# Nanobody variants against a cysteine-rich CPCC domain-containing protein

The target was a cysteine-rich CPCC domain-containing protein from Burkholderiaceae.

Target sequence: MDLEYQCNCCDYFTVDARGEWEICPVCFWEDDGFGLDDLDSWSGANHGLTLRQARANFARIGACCEAMRSKVLPVEERGRYRYVPRQV

Starting nanobody, numbered sequentially along the chain: EVQLLESGGGEVQPGGSLRLSCAASGFTVGDSEMSWYRQAPGKQREWVSHINIYGSTHYAESVKGRFTISRDNAKNTLYLQMSSLRAEDTAVYYCARMFVTRYGNTKVWGQGTLVTVKP

Predicted starting complex, target first:
Amino acid sequence: MDLEYQCNCCDYFTVDARGEWEICPVCFWEDDGFGLDDLDSWSGANHGLTLRQARANFARIGACCEAMRSKVLPVEERGRYRYVPRQV
Amino acid sequence: EVQLLESGGGEVQPGGSLRLSCAASGFTVGDSEMSWYRQAPGKQREWVSHINIYGSTHYAESVKGRFTISRDNAKNTLYLQMSSLRAEDTAVYYCARMFVTRYGNTKVWGQGTLVTVKP
Repeated sequence: MDLEYQCNCCDYFTVDARGEWEICPVCFWEDDGFGLDDLDSWSGANHGLTLRQARANFARIGACCEAMRSKVLPVEERGRYRYVPRQV
Repeated sequence: EVQLLESGGGEVQPGGSLRLSCAASGFTVGDSEMSWYRQAPGKQREWVSHINIYGSTHYAESVKGRFTISRDNAKNTLYLQMSSLRAEDTAVYYCARMFVTRYGNTKVWGQGTLVTVKP
């Protein structure tokens, strides 16, 4: 898959429209329009998580938060999406 | 089978109010990511409002303070309360259910209900 927008939590290209509250299948972050220039604002769509917290969670447990670990795309299926890691 | 049926559209004067309804079947509105979109003649469909499964609500800048999204889980119905209507709000309004697949987000659309704000 080659979707237009990169998820700001996990860096997989999983979003087809920015800021329409789509949920990333890889990490289950809900896209509320915050970008990497706003890592510390609380996201109401994501239970008050910040992007900084969500990105750290993804690196540690493979999901934006513990509650979503059972819902995320398994690691072996993530290769269907383009992935371009970003430093923050 | 997932179905969405919008109602409540009609003609209204500028400054007026309408309440749109979206009756859902085949799934539970309260457990779903739900949105309103609109499409004016000759324009692309645009996002209007969203309510997530936790009840958090969000609005396009053009409708903030004038529109309110809500749901009634007992009736399995999504609502859009529209007030202070303007000519630019004239459009066919659609409700949508979003769900996640391995290929990304998929939306199921209703048939739409027409809102006309007379000049």

All structures and binding outcomes described here were predicted computationally, not measured.

1. The first edit, p.His58Asn, replaced a CDR2 histidine that lay against target Trp21 and hydrogen-bonded to it. Predicted binding held about level, and the starting design was kept. Asn58 still touched Trp21 but made no hydrogen bond, which suggested that the bond contributed little.

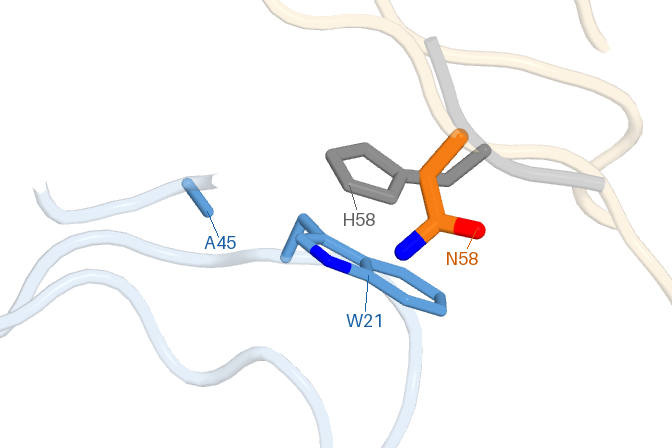
The p.His58Asn edit beside target Trp21 and Ala45, with the old side chain in gray, the new one in orange and target residues in blue. In every panel, a dashed line is a polar contact in that particular model; only those that persist from model to model count as bonds in the text.

2. In CDR3, p.Met98Tyr put an aromatic ring in place of a methionine that touched target Trp21 and Glu22. The change hurt predicted binding and was dropped. The variant could not be placed reliably on the target; perhaps a rigid ring did not fit where a flexible chain had.

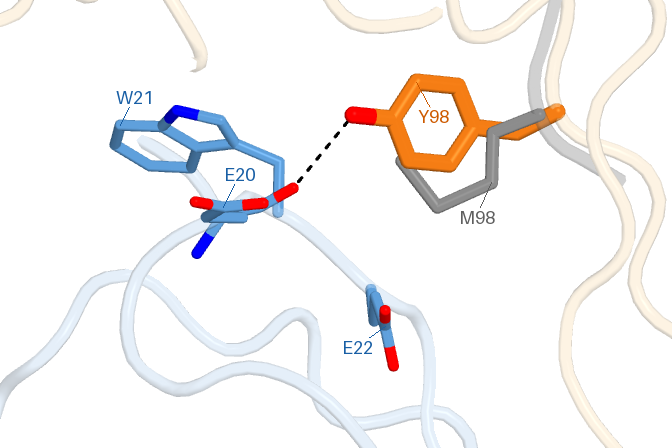
The p.Met98Tyr edit with target Glu20, Trp21 and Glu22.

3. The next variant combined p.Met98Arg, at that same contact with target Trp21 and Glu22, and p.Phe99Gly, at a CDR3 position with no consistent target partner. The pair seemed to weaken modelled binding and was set aside. No dependable pose emerged, so the length and charge of arginine could not be separated from any loosening of the loop by glycine.

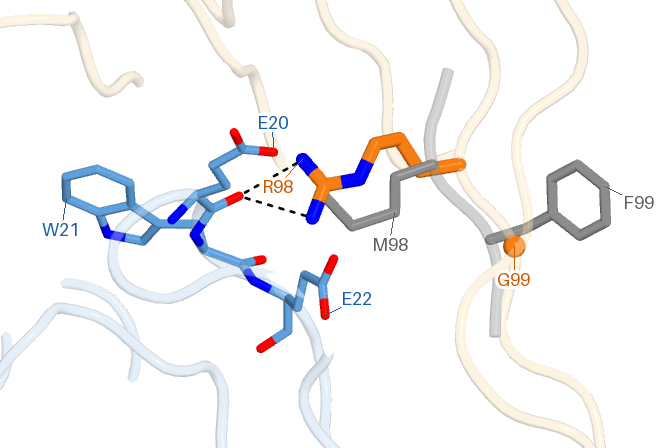
The p.Met98Arg and p.Phe99Gly edits with target Glu20, Trp21 and Glu22.

4. With p.Gly104Pro, proline replaced a CDR3 glycine whose backbone hydrogen-bonded to target Tyr81. The predicted advantage stayed with the best design so far. The variant's placement was uncertain, but proline lacks an amide hydrogen and restricts backbone angles, and either could have disrupted that bond.

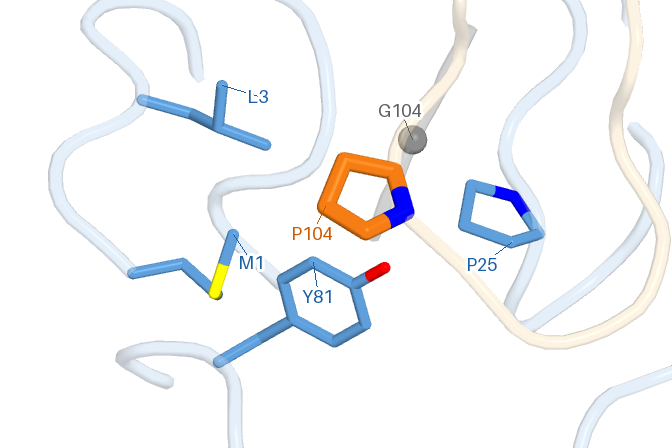
The p.Gly104Pro edit with target Met1, Leu3, Pro25 and Tyr81.

5. In CDR1, p.Glu33Gln neutralized a glutamate that rested on target Ile23, close to the like charge of target Glu30. The prediction suggested better binding, and the edit was carried forward. Gln33 kept the Ile23 contact and hydrogen-bonded to Glu30, although binder Tyr103 lost touch with target Met1. The amide probably turned a repulsion into a favorable pairing with little change in shape.

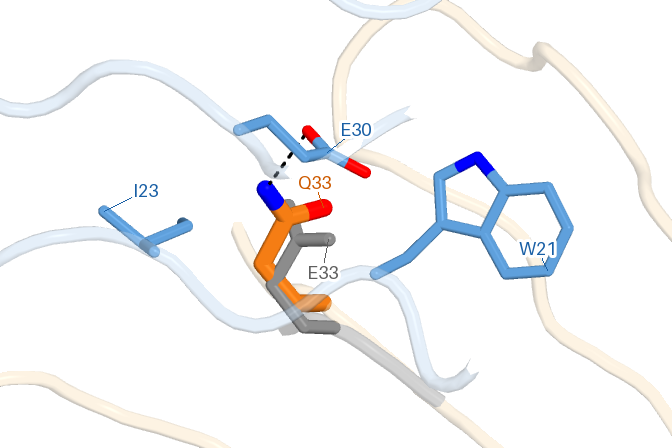
The p.Glu33Gln edit with target Trp21, Ile23 and Glu30.

6. The p.Asn52Tyr edit enlarged a CDR2 residue that hydrogen-bonded to target Glu30 and the backbone of target Ala45. The computed result was a loss, so Asn52 stayed. Tyr52 lay against target Trp21, Glu30 and Ala45 and hydrogen-bonded to Trp21, but both original bonds disappeared, as did those from binder Gln33 and His50 to Glu30. The new contacts apparently did not repay the loss of that polar network.

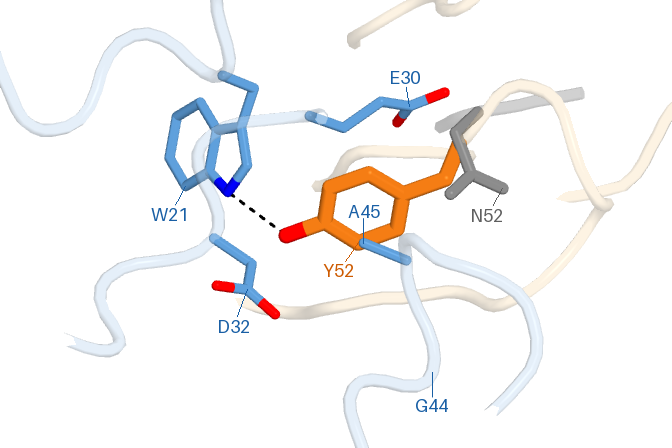
The p.Asn52Tyr edit with target Trp21, Glu30, Asp32, Gly44 and Ala45.

7. Back in CDR3, p.Met98His replaced the methionine, which at this stage leaned on target Glu22. Predicted binding worsened, and the edit was not kept. His98 found no lasting target contact, and binder Tyr54 came away from target His47, though other contacts formed. As with tyrosine, a ring may have been awkward here.

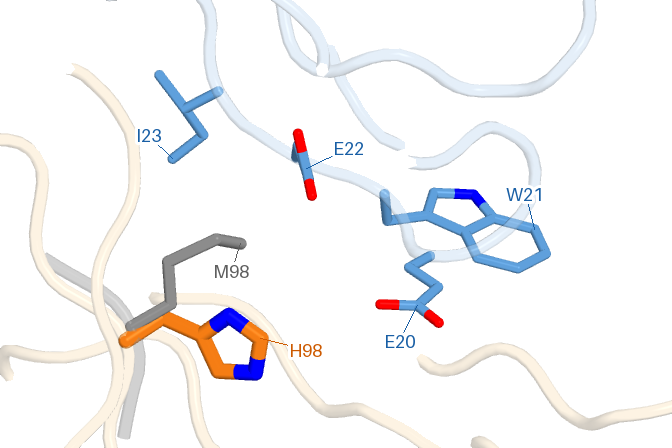
The p.Met98His edit with target Glu20, Trp21, Glu22 and Ile23.

8. This variant paired p.His50Val in CDR2 with p.Arg102Trp in CDR3. His50 had touched target Trp21 and hydrogen-bonded to Glu30, while Arg102 had touched target Leu73 and formed a salt bridge with Glu77. The change helped predicted binding, and both edits were carried forward. Val50 kept only the Trp21 contact, whereas Trp102 spread across target Leu73, Pro74, Glu77 and Arg80, its backbone bonding to Tyr81. Contacts also shifted elsewhere, with binder Tyr54 reaching target Met68 and binder Ser56 bonding to the target backbone at Gly44. Broader packing was a plausible cause, but this variant alone could not apportion the credit.

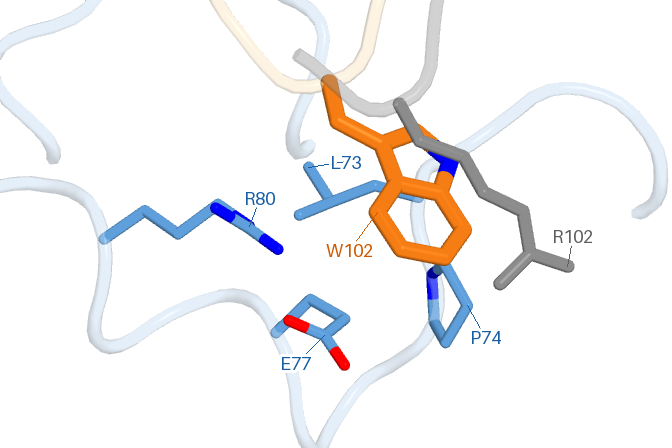
The p.Arg102Trp edit with target Leu73, Pro74, Glu77 and Arg80.

9. The reversal p.Trp102Arg, with binder Val50 left in place, took the indole off target Leu73, Pro74, Glu77 and Arg80. It appeared to hurt modelled binding, so Trp102 stayed. Arginine regained the Glu77 salt bridge but lost the packing and sat near the positive charge of Arg80. This isolated the value of tryptophan, which probably covered the patch without incurring repulsion.

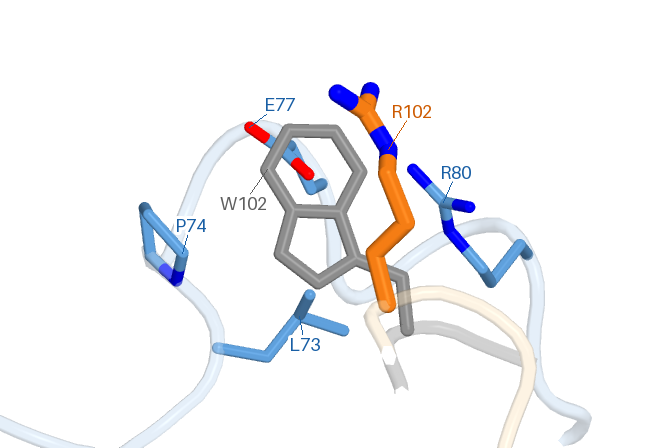
The p.Trp102Arg edit with target Leu73, Pro74, Glu77 and Arg80.

10. In CDR3, p.Asn105Lys replaced an asparagine that lay against target Glu22 and hydrogen-bonded to the backbone of target Ile23. The computed comparison favored the best design so far. Lys105 formed salt bridges with target Asp16 and Glu22, bonded to the Thr14 backbone and touched Pro25. However, the Ile23 bond was gone, and binder Val100 also left Ile23. The new charge pairs may have been worth less than the close fit they displaced.

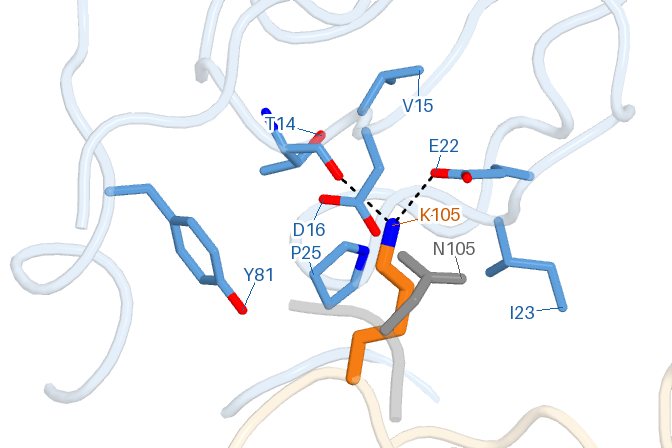
The p.Asn105Lys edit, with the old binder laid onto the new pose, near target Thr14, Asp16, Glu22, Ile23 and Pro25.

11. Two CDR3 side chains shrank with p.Val100Ala and p.Tyr103Leu. Val100 had nestled among target Ile23, Pro25 and Phe28, while Tyr103 had touched target Met1 and Arg80, hydrogen-bonding to the latter. The prediction pointed to far poorer binding, and neither edit was kept. There was no trustworthy pose to inspect; lost packing was a likely cause, but either edit or both could have been responsible.

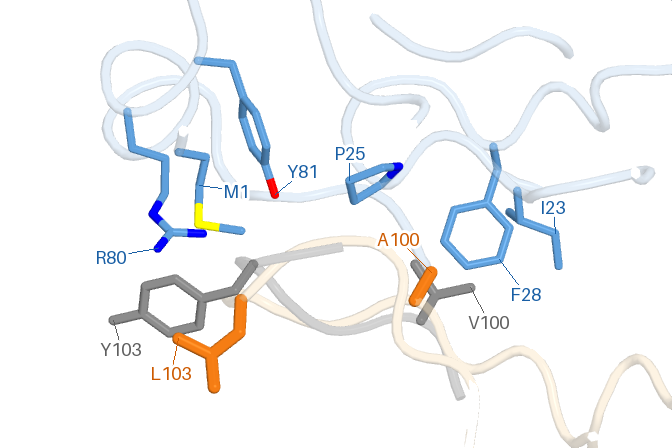
The p.Val100Ala and p.Tyr103Leu edits with target Met1, Ile23, Pro25, Phe28, Arg80 and Tyr81.

12. In CDR2, p.Ser56Asp put a carboxylate where serine had hydrogen-bonded to the backbone of target Gly44. The predicted result was a large loss, and Ser56 was retained. The binding mode was left unresolved. Aspartate cannot ordinarily donate a hydrogen bond as serine can, and its charge may have been unwelcome on this rather acidic face of the target.

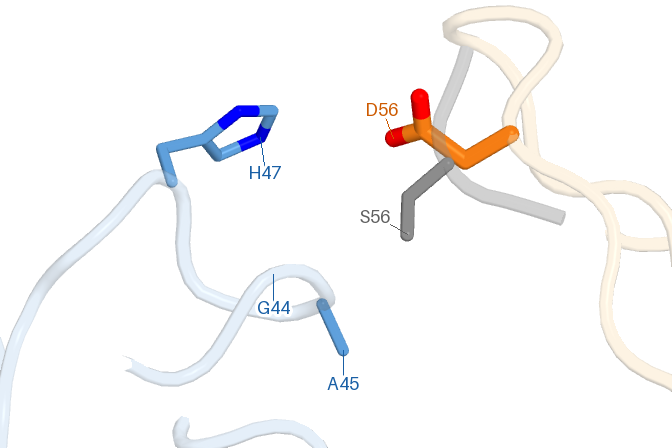
The p.Ser56Asp edit with target Gly44, Ala45 and His47.

13. The p.Met98Asn edit put a short polar side chain in place of the CDR3 methionine, which by then rested on target Ile23. Predicted binding improved, and this became the best design so far. Asn98 only grazed Ile23, while binder Gln33 recovered a contact with it that had lapsed in variant 8. Asparagine's own contacts did not explain the gain, but relief of crowding would fit the poorer showing of larger residues here.

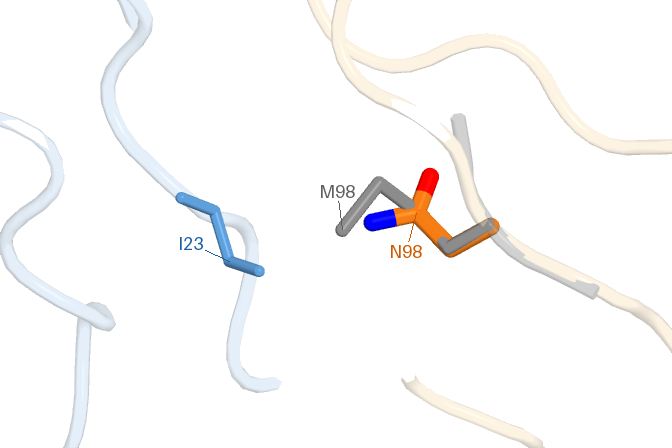
The p.Met98Asn edit with target Ile23.

14. In CDR1, p.Gln33Ile removed an amide side chain that touched target Ile23 and hydrogen-bonded to target Glu30 and the Trp21 backbone. The change badly hurt predicted binding and was discarded. No reliable arrangement was found, but isoleucine's side chain could make neither bond. Together with the earlier glutamate, this suggested that the position needed a hydrogen-bond donor.

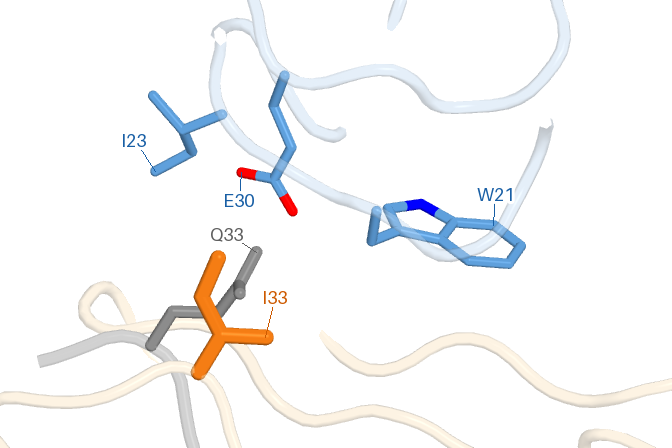
The p.Gln33Ile edit with target Trp21, Ile23 and Glu30.

15. The p.Trp102Arg edit recurred, now alongside binder Asn98, again removing the ring that covered target Leu73, Pro74, Glu77 and Arg80. Modelled binding looked weaker, and tryptophan was kept. Arg102 paired with Glu77, touched the like-charged Arg80 and held its backbone bond to target Tyr81, but binder Tyr103 lost its hydrogen bonds to Arg80 and Tyr81. Once more, a salt bridge seemed a poor substitute for broad packing.

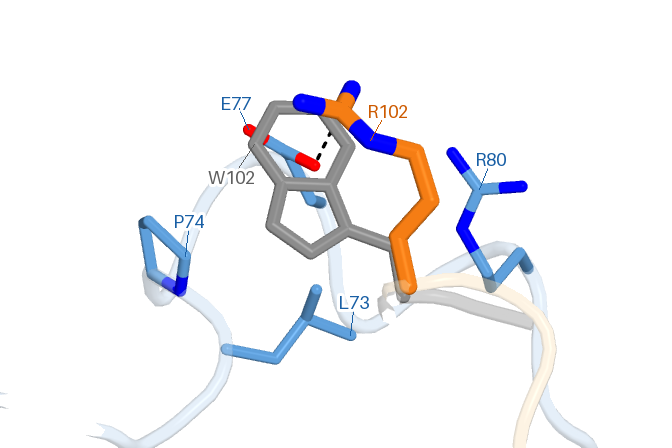
The p.Trp102Arg edit beside target Leu73, Pro74, Glu77 and Arg80.

16. The p.Tyr103Ile edit replaced the CDR3 tyrosine that lay against target Met1 and Arg80 and hydrogen-bonded to Arg80 and, through its backbone, to target Tyr81. The predicted advantage went to the best design so far. Ile103 made only glancing contact with those residues, suggesting that a shorter, branched side chain lacked the necessary reach and polar tip.

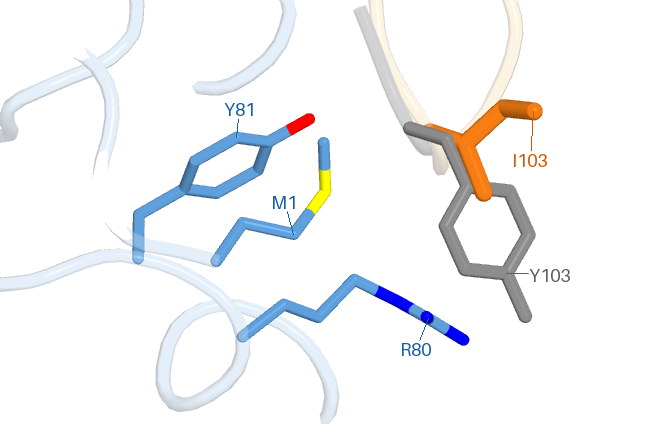
The p.Tyr103Ile edit with target Met1, Arg80 and Tyr81.

The best design overall carried p.Glu33Gln, p.His50Val, p.Met98Asn and p.Arg102Trp. It was predicted to bind far better than the starting nanobody, with moderate confidence in the modelled interface.

Final sequence: EVQLLESGGGEVQPGGSLRLSCAASGFTVGDSQMSWYRQAPGKQREWVSVINIYGSTHYAESVKGRFTISRDNAKNTLYLQMSSLRAEDTAVYYCARNFVTWYGNTKVWGQGTLVTVKP

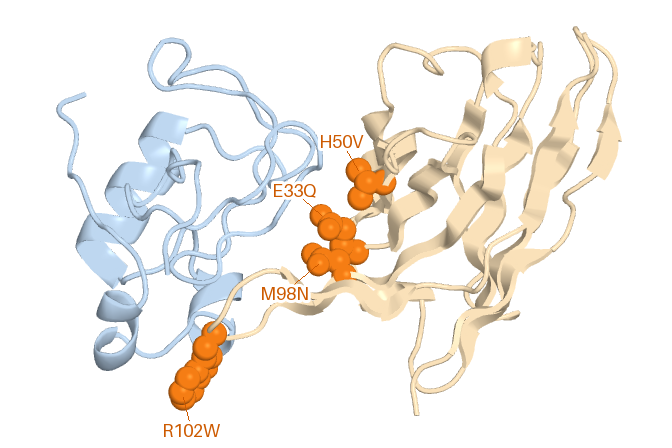
The whole final complex, with the target in pale blue, the binder in pale orange and the side chains that differ from the start as orange spheres.

Around target Glu30 and the nearby backbone, the predictions favored neutral hydrogen-bond donors: binder Gln33, Asn52 and Ser56. Beside these, binder Trp47, Val50 and His58 surrounded target Trp21, and binder Tyr37 held target Glu20. Position 58 tolerated asparagine, Val50 was not shown to help by itself, and the framework contacts were never edited.

In CDR3, the predictions favored a broad aromatic at 102 over target Leu73, Pro74, Glu77 and Arg80, followed by tyrosine at 103, glycine at 104 and asparagine at 105. A short amide suited position 98. Binder Val100 covered the target's hydrophobic Ile23, Pro25 and Phe28, though it was never tested alone. The predictions argued against acidic residues at binder positions 33 and 56, a nonpolar residue at 33, rings at 52 and 98, an aliphatic residue at 103 and proline at 104. They also disfavored trading close packing or a backbone hydrogen bond for salt bridges at 102 and 105.